The target was a HIT domain-containing protein.

Target sequence: MNDCPFCWIAAGHLSAHHVLQDEHTLAFLDIRPATPGHTLVIPRTHARDLWDITQERHGQVAAMVHRVAALLKAALAPEGLNVRHNTGRAAGQDVPHYHVHVVPRRTGDGLRPGWTPPPAPPQELEQVLARITQAR

Starting nanobody, numbered sequentially along the chain: QVQLQESGGGLVQAGGSLRLSCAASGSISSFDIMGWYRQAPGKEREFVAAIFKVGPTDYRDSVKGRFTISRDNAKNTVYLQMNSLKPEDTAVYYCAASIVRNYRKTTYWGQGTQVTVSS

Predicted structure:
């Protein structure tokens, strides 16, 4: 038996507050919502993270994210949305099953909008790009 | 602390049946998953059967059709009916109860009951 809570939710073995679903994907409310309507979107087939998920399954999740975003707009009238996935512990991934957060936002909701780091020197960008280009 | 106590183990001939029971010291309705695992000497503990709070069951492939897990919430007891037993079913059988909080599973274990299937 797979020891993944999200796999159990997808199989109907663990309860969740379902938002939308189709043959390949499931969307349900986060039990620790950052804002009302905070939704998680997952593939039904287990994939640990962005590096593990196939391109096809990633695309299916992305399509469901778009549907969820439209539904949340109609239902909650948010002023904005954040769409986020974290791969790896260093990025804050807490459940090892690929999932995308869809977080409704409003002015004054108490969450930080993000941070603005300083620009990098152009030579640093060129060096990083060269390394990336070499791996293509 | 949750206490789990298995009973019903013993010696049985191949082809026979046994029913294991697992009594919990608290309400079993508070657990998201209850199940049975087994461990033969020199081997890792392996999954046998589970019953989820919401109703579905799951089984190891080698026991499907022979073993049935069930629960009685009023008696705070989970059962494993084992039919058509084979010598390879010989193991210590452990009851397990799990709570899932914040997507993290915490599992409580019983002390185990020996099942021996003779040929």
């Amino acid at each position: 038996m797979n020891d993944c809570p999200f796999c159990w939710i997808a199989a109907g073995h663990l309860s969740a507050h379902h938002v939308l679903q189709d043959e390949h994907t499931l969307a349900f409310l986060d039990i620790r919502p950052a804002t009302p309507g905070h939704t998680l979107v997952i593939p039904r087939t287990h994939a640990r993270d962005l590096w593990d998920i196939t391109q096809e399954r990633h695309g299916q999740v992305a399509a469901m994210v778009h549907r969820v975003a439209a539904l949340l707009k109609a239902a909650l009238a948010p002023e904005g949305l954040n769409v986020r996935h974290n791969t790896g512990r260093a990025a804050g991934q807490d459940v090892p099953h690929y999932h995308v957060h869809v977080v409704p936002r409003r002015t004054g909701d108490g969450l930080r909008p993000g941070w603005t780091p300083p620009p990098a020197p152009p030579q640093e960008l060129e060096q990083v790009l060269a390394r990336i280009t070499q791996a293509r | 602390q949750v206490q789990l106590q298995e009973s019903g183990g013993g010696l049985v001939q191949a082809g026979g049946s046994l029913r294991l029971s697992c009594a919990a010291s608290g309400s079993i309705s508070s657990f998201d998953i209850m199940g049975w695992y087994r461990q033969a000497p020199g081997k890792e503990r392996e999954f046998v059967a589970a019953i989820f709070k919401v109703g579905p069951t799951d089984y190891r492939d080698s026991v499907k059709g022979r073993f049935t897990i069930s629960r009685d919430n009023a008696k705070n007891t989970v059962y494993l009916q084992m039919n058509s037993l084979k010598p390879e079913d010989t193991a210590v059988y452990y009851c397990a109860a799990s709570i899932v909080r914040n997507y993290r599973k915490t599992t409580y274990w019983g002390q185990g009951t020996q099942v021996t299937v003779s040929s």

None of these binders was made or tested, and all structures and effects on binding are computed predictions.

## Round 1: Position 32

The binder mutation Asp32→Asn, in CDR1, was computed to be unfavorable. It removed a negative charge while keeping the side chain's size. Neither version could be placed reliably on the target, so contacts offered no explanation, and the starting nanobody remained the working design.

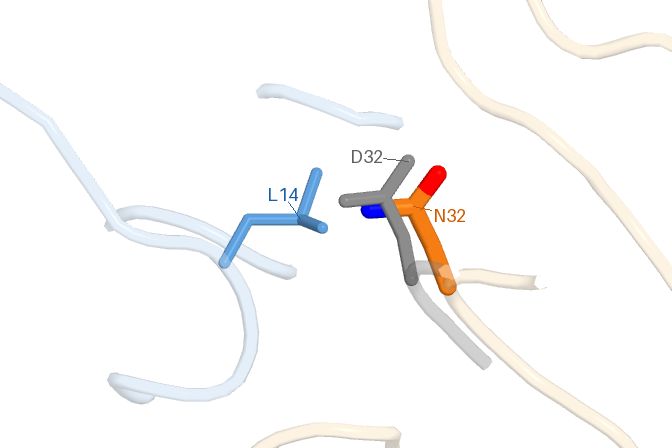
Binder Asp32→Asn near target Leu14, with the old side chain gray, the new one orange and the target blue. The close-ups each come from a single predicted structure, whose polar contacts are dashed; the discussion ignores those that don't recur across predictions.

## Round 2: Positions 102, 103 and 105

With Asn102→Ile, Tyr103→Ile and Lys105→Tyr in the binder's CDR3, predicted affinity fell. The binding geometry was uncertain both before and after, and the loss could not be traced to any one mutation. All three were discarded.

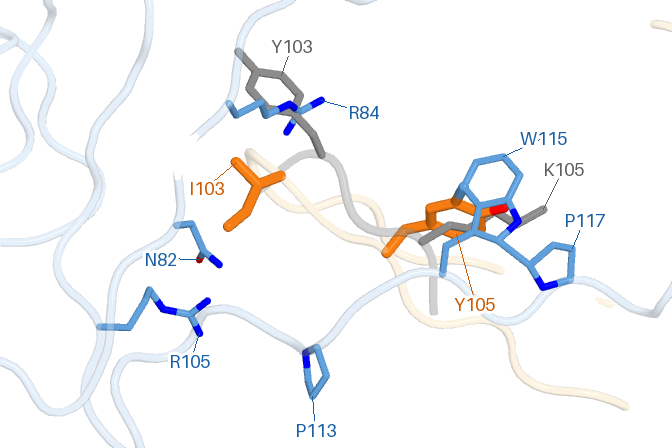
Tyr103→Ile and Lys105→Tyr, with the old binder overlaid on the new pose, near target Arg84, Arg105 and Trp115.

## Round 3: Position 56

Pro56→Ser, in CDR2, increased predicted affinity and entered the working design. The complex now had a well-defined pose, in which binder Ser56 formed a hydrogen bond to target His13. The new hydroxyl may have explained the gain, as may the release of proline's constraint on the backbone. In this pose, binder Ile33, Phe52 and Lys105 all lay against Trp8, in a helix of the target.

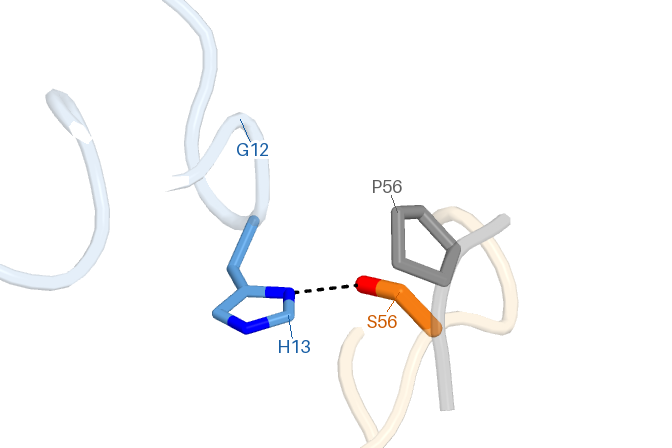
Pro56→Ser beside target Gly12 and His13.

## Round 4: Position 56

When binder Ser56→Leu was tried, predicted affinity fell sharply. Leucine had no hydroxyl to continue the hydrogen bond to target His13, and the nanobody lost its defined placement. The larger, nonpolar side chain may also have crowded this target loop. Serine stayed.

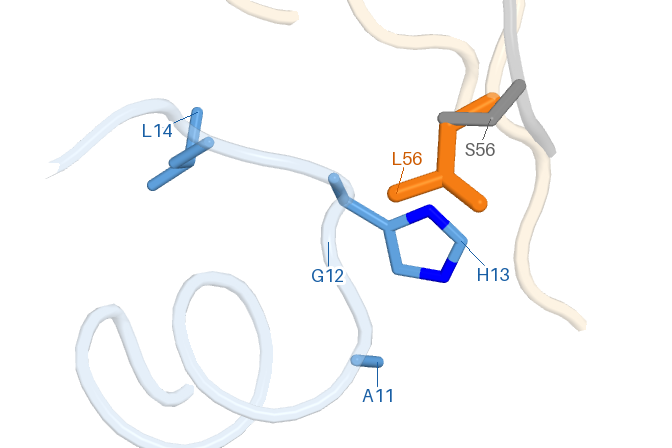
Ser56→Leu overlaid on the earlier design's pose, with target Ala11, Gly12, His13 and Leu14.

## Round 5: Positions 52, 58 and 59

The CDR2 combination Phe52→Pro, Asp58→Pro and Tyr59→His was expected to hurt binding and was set aside. Binder Phe52 had rested against target Trp8, His13 and Leu14, while binder Asp58 hydrogen-bonded to Trp8 and Tyr59 only grazed target Asn2. The variant gave no dependable complex. Loss of the aromatic ring, loss of the hydrogen bond and backbone strain from the prolines were all possible causes.

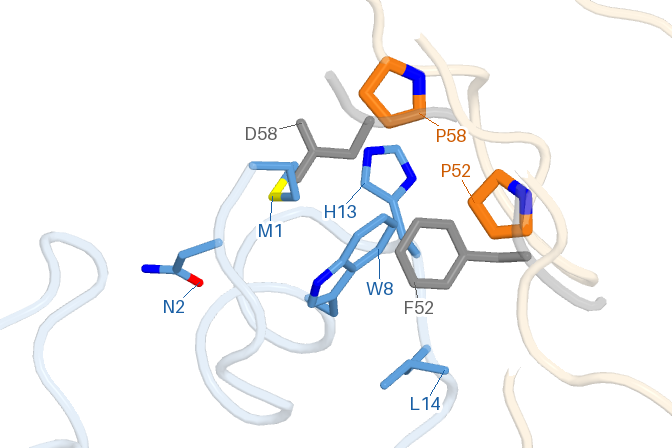
Asp58→Pro and Phe52→Pro with target Met1, Asn2, Trp8, His13 and Leu14.

## Round 6: Positions 33, 56 and 102

Ile33→Phe, Ser56→Leu and Asn102→Leu, one in each CDR, greatly decreased predicted affinity. The original residues had met target Trp8, His13 and Arg32, respectively, but the variant's position was unresolved. Leu56 alone had been very unfavorable, so this round said little about the other two mutations. None was kept.

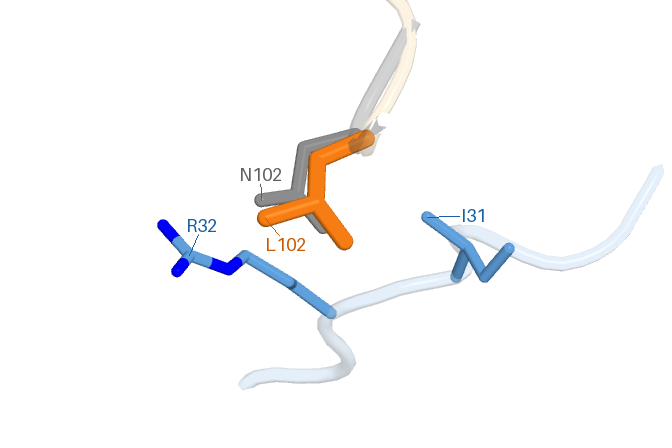
Asn102→Leu near target Ile31 and Arg32.

## Round 7: Position 102

Asn102→Asp, in CDR3, left predicted affinity about the same. Aspartate kept asparagine's packing against target Arg32 and added a salt bridge to it, while binder Arg104 gained contact with target Asp94. The cost of stripping water from the charged groups may have offset their attraction. The working design retained Asn102.

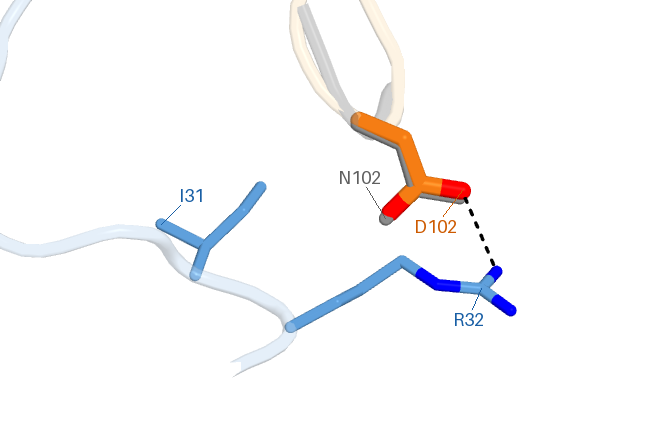
Asn102→Asp alongside target Ile31 and Arg32.

## Round 8: Positions 52, 53 and 56

Together, Phe52→Leu, Lys53→Arg and Ser56→Lys were computed to be strongly unfavorable, and they were dropped. No reliable binding mode remained. Binder Lys53 had made no persistent contact, so the likelier causes were the loss of Phe52's ring from target Trp8, His13 and Leu14, and the replacement of the small serine beside His13 by a long, charged side chain.

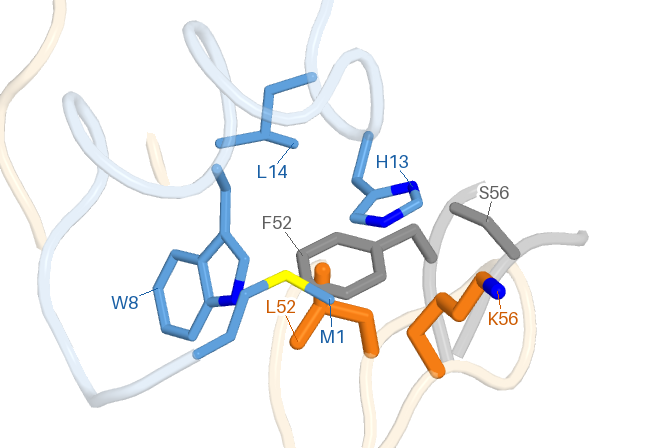
Phe52→Leu and Ser56→Lys with target Met1, Trp8, His13 and Leu14.

## Round 9: Position 105

After Lys105→Ile in CDR3, predicted affinity rose, and the mutation was carried forward. Lysine had formed a salt bridge with target Asp3 and leaned on Trp8. Isoleucine gave up the charge pair but packed against Asp3, Cys4, Pro5 and Trp8, which suggested that this patch rewarded a close nonpolar fit more than an ionic partner.

Other contacts shifted too. Binder Phe47 moved from target Asn2 to Met1, binder Tyr103 traded target Ile9 for Val95, and binder Val100 reached Trp8. Binder Tyr37 stopped packing against Asp3.

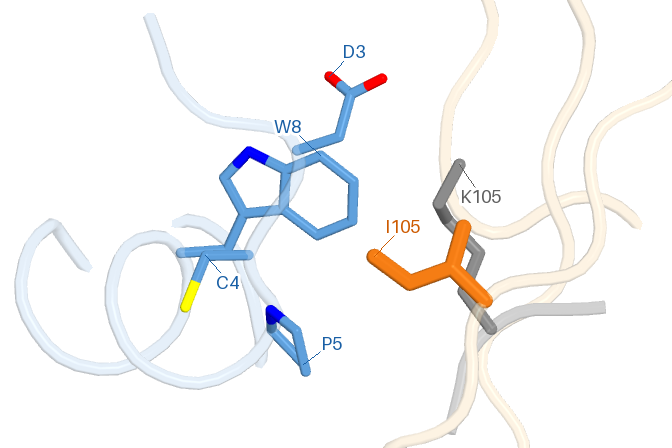
Lys105→Ile among target Asp3, Cys4, Pro5 and Trp8.

## Round 10: Positions 33, 52 and 58

Ile33→Phe, Phe52→Leu and Asp58→Asn brought a large fall in predicted affinity and were not adopted. In the working design, Ile33 touched target Trp8, Phe52 lay against target Met1, Trp8 and His13, and Asp58 met Met1. The variant could not be positioned with confidence. Reshaping two neighbors of Trp8 at once may have spoiled the fit, although no individual effect was isolated.

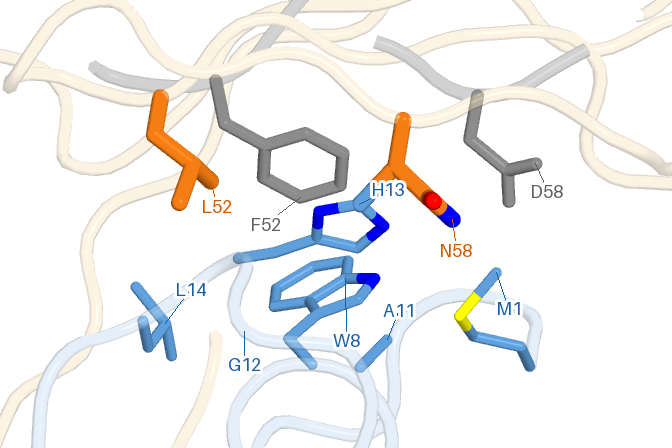
Phe52→Leu and Asp58→Asn near target Met1, Trp8, His13 and Leu14.

## Round 11: Position 103

The single CDR3 mutation Tyr103→Asp was expected to hurt binding severely. Tyrosine had nestled against target Phe6, Ile31, Leu40 and Val95 and hydrogen-bonded to the backbone of Ile31. With aspartate, the complex became ill-defined. A short, charged side chain probably could neither fill this hydrophobic site nor tolerate burial in it, and Tyr103 was retained.

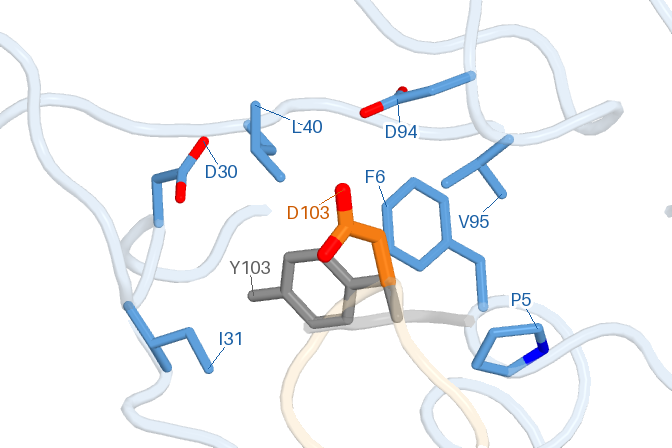
Tyr103→Asp with target residues including Phe6, Ile31, Leu40 and Val95.

## Round 12: Positions 33, 57 and 102

Ile33→Met, Thr57→Glu and Asn102→Tyr brought a large rise in predicted affinity, and all three joined the working design. Binder Met33 lay against target Trp8, as isoleucine had, and Glu57, like threonine, only brushed target His13. Tyr102 packed against target Arg32, whereas Asn102 had by then been making only glancing contact with Ile31 and Arg32.

Elsewhere, binder Asp32 gained contact with target Leu14. Binder Tyr103 left target Val95, reached Phe28 and added a hydrogen bond to the backbone of Leu29. Methionine's flexibility, tyrosine's broad face and the reseating of Tyr103 could each have contributed, but the credit belonged to the set.

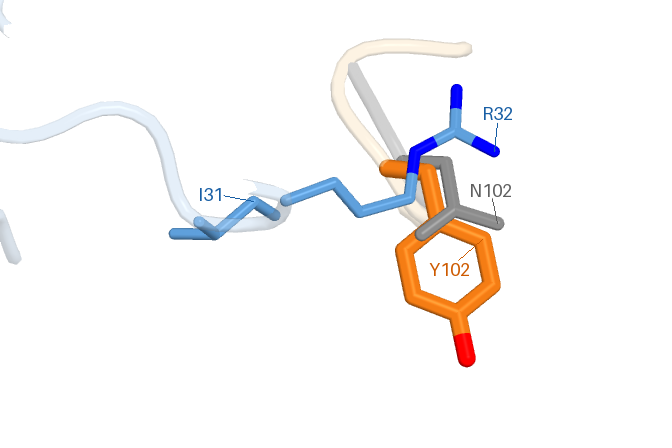
Asn102→Tyr beside target Ile31 and Arg32.

## Round 13: Position 56

With Ser56→Gly in CDR2, predicted affinity decreased, so serine was kept. Glycine lost the hydrogen bond to target His13 and made no lasting contact in its place. Since glycine added no bulk, this supported a role for the hydrogen bond itself, though a more flexible loop may also have carried a cost.

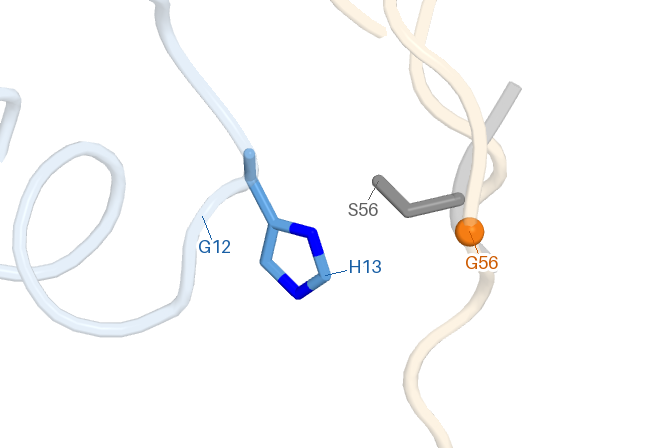
Ser56→Gly next to target Gly12 and His13.

## Round 14: Position 52

Phe52→Arg, also in CDR2, was computed to be highly unfavorable. The phenyl ring had sat against target Met1, Trp8 and His13, and with arginine no trustworthy pose emerged. A flexible, positively charged side chain was probably a poor match for this largely aromatic and nonpolar surface. Phe52 stayed in the working design.

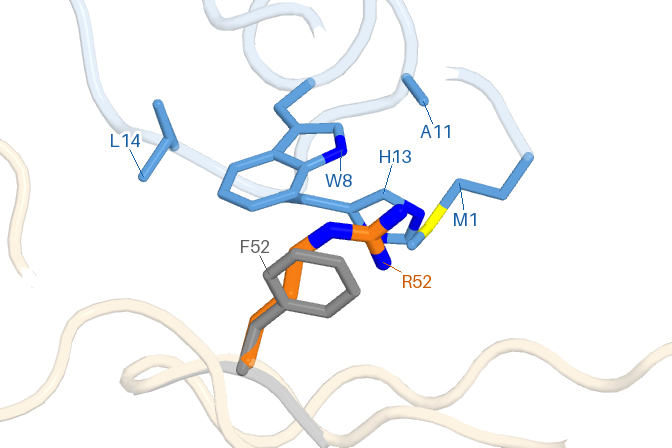
Phe52→Arg overlaid on the earlier design's pose, with target Met1, Trp8, Ala11, His13 and Leu14.

## Round 15: Positions 52, 56 and 58

On combining Phe52→Leu, Ser56→Arg and Asp58→Leu, predicted affinity fell steeply, and the variant was rejected. These binder positions had supplied packing against target Met1, Trp8 and His13, along with the hydrogen bond to His13. No new contacts could be assigned reliably. Here, as earlier, Leu52 came with other mutations, so its own cost was unknown.

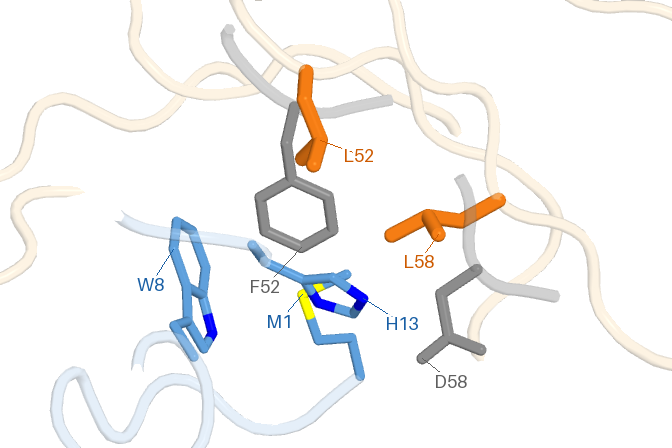
Phe52→Leu and Asp58→Leu with target Met1, Trp8 and His13.

## Round 16: Positions 52, 58 and 102

Phe52→Met, Asp58→Gly and Tyr102→Thr were expected to hurt binding greatly and were left out. They removed the ring facing target Met1, Trp8 and His13, another side chain touching Met1, and the ring against Arg32. The binder's placement became uncertain, plausibly because packing surface was lost from CDR2 and CDR3 at the same time.

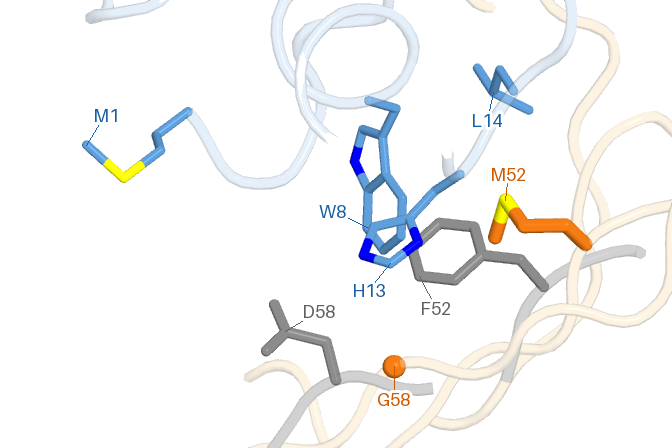
Phe52→Met and Asp58→Gly near target Met1, Trp8, His13 and Leu14.

## Round 17: Position 102

Tyr102→Glu in the binder made no appreciable difference to predicted affinity, and tyrosine remained. Glutamate preserved the packing against target Arg32 and formed a salt bridge with it, perhaps compensating for the lost ring. As with aspartate in round 7, a new charge pair here gave no net predicted gain.

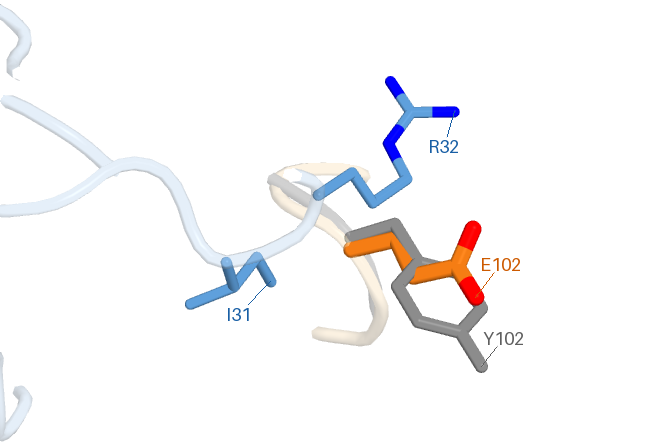
Tyr102→Glu with target Ile31 and Arg32.

## Round 18: Positions 32, 100 and 104

Asp32→Ile in CDR1, with Val100→Ile and Arg104→Phe in CDR3, decreased predicted affinity. Binder Ile32 kept the contact with target Leu14 and added Trp8, while Phe104 reached target Asp94 from a position that had lacked a stable partner. However, binder Val100 had packed against Trp8 and Leu14, whereas Ile100 only skimmed target Pro5 and Leu14.

Binder Tyr103 also gained target Pro5 and Val95 but lost Phe28 and its hydrogen bond to the Leu29 backbone. The added hydrophobic contacts apparently did not repay these disturbances, and the mutations were not kept.

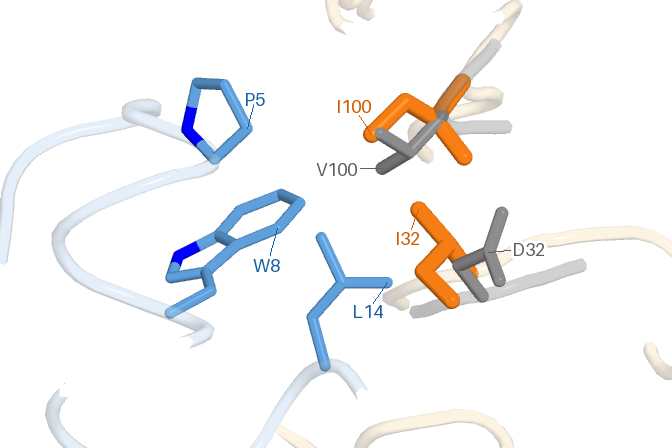
Val100→Ile and Asp32→Ile with target Pro5, Trp8 and Leu14.

## The resulting design and the target's preferences

The best design overall was the one from round 12. It carried Ile33→Met, Pro56→Ser, Thr57→Glu, Asn102→Tyr and Lys105→Ile, and it had a confidently modelled interface and far higher predicted affinity than the start.

Final sequence: QVQLQESGGGLVQAGGSLRLSCAASGSISSFDMMGWYRQAPGKEREFVAAIFKVGSEDYRDSVKGRFTISRDNAKNTVYLQMNSLKPEDTAVYYCAASIVRYYRITTYWGQGTQVTVSS

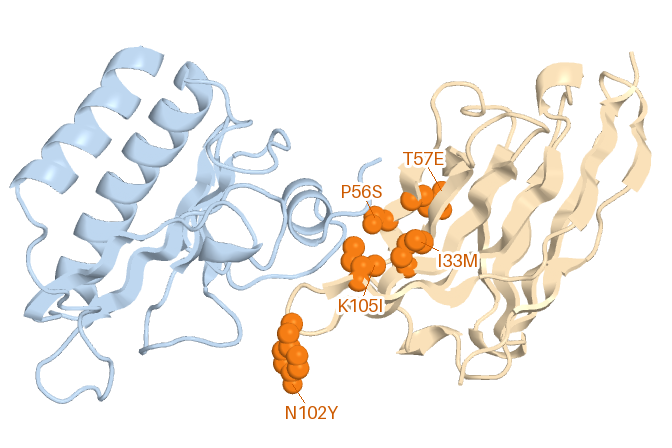
The whole final complex, with the target pale blue, the binder pale orange and the side chains that differ from the start as orange spheres.

The predictions favored a binder that surrounded target Trp8 with nonpolar side chains, here Met33, Phe52, Val100 and Ile105. Single mutations supported phenylalanine over arginine at binder position 52 and isoleucine over lysine at 105. A second anchor was binder Tyr103, whose large aromatic side chain lay against target Phe6, Phe28, Ile31 and Leu40, and which hydrogen-bonded to the backbone of Leu29 and Ile31. At position 56, the preference was for a small hydrogen-bonding partner for target His13, with serine ahead of proline, glycine and leucine.

Around these anchors, binder Tyr37 hydrogen-bonded to target Asp3, binder Phe47 and Asp58 met target Met1, and binder Val54 and Asp32 touched target His13 and Leu14, respectively. The separate value of these contacts was not established. Position 102, facing target Arg32, accepted tyrosine or glutamate about equally.

The predictions argued against arginine at 52, aspartate at 103, and either bulk or loss of the hydroxyl at 56. They favored keeping the aromatic anchors and a close nonpolar fit around target Trp8, and they showed no advantage from adding a salt bridge to Arg32.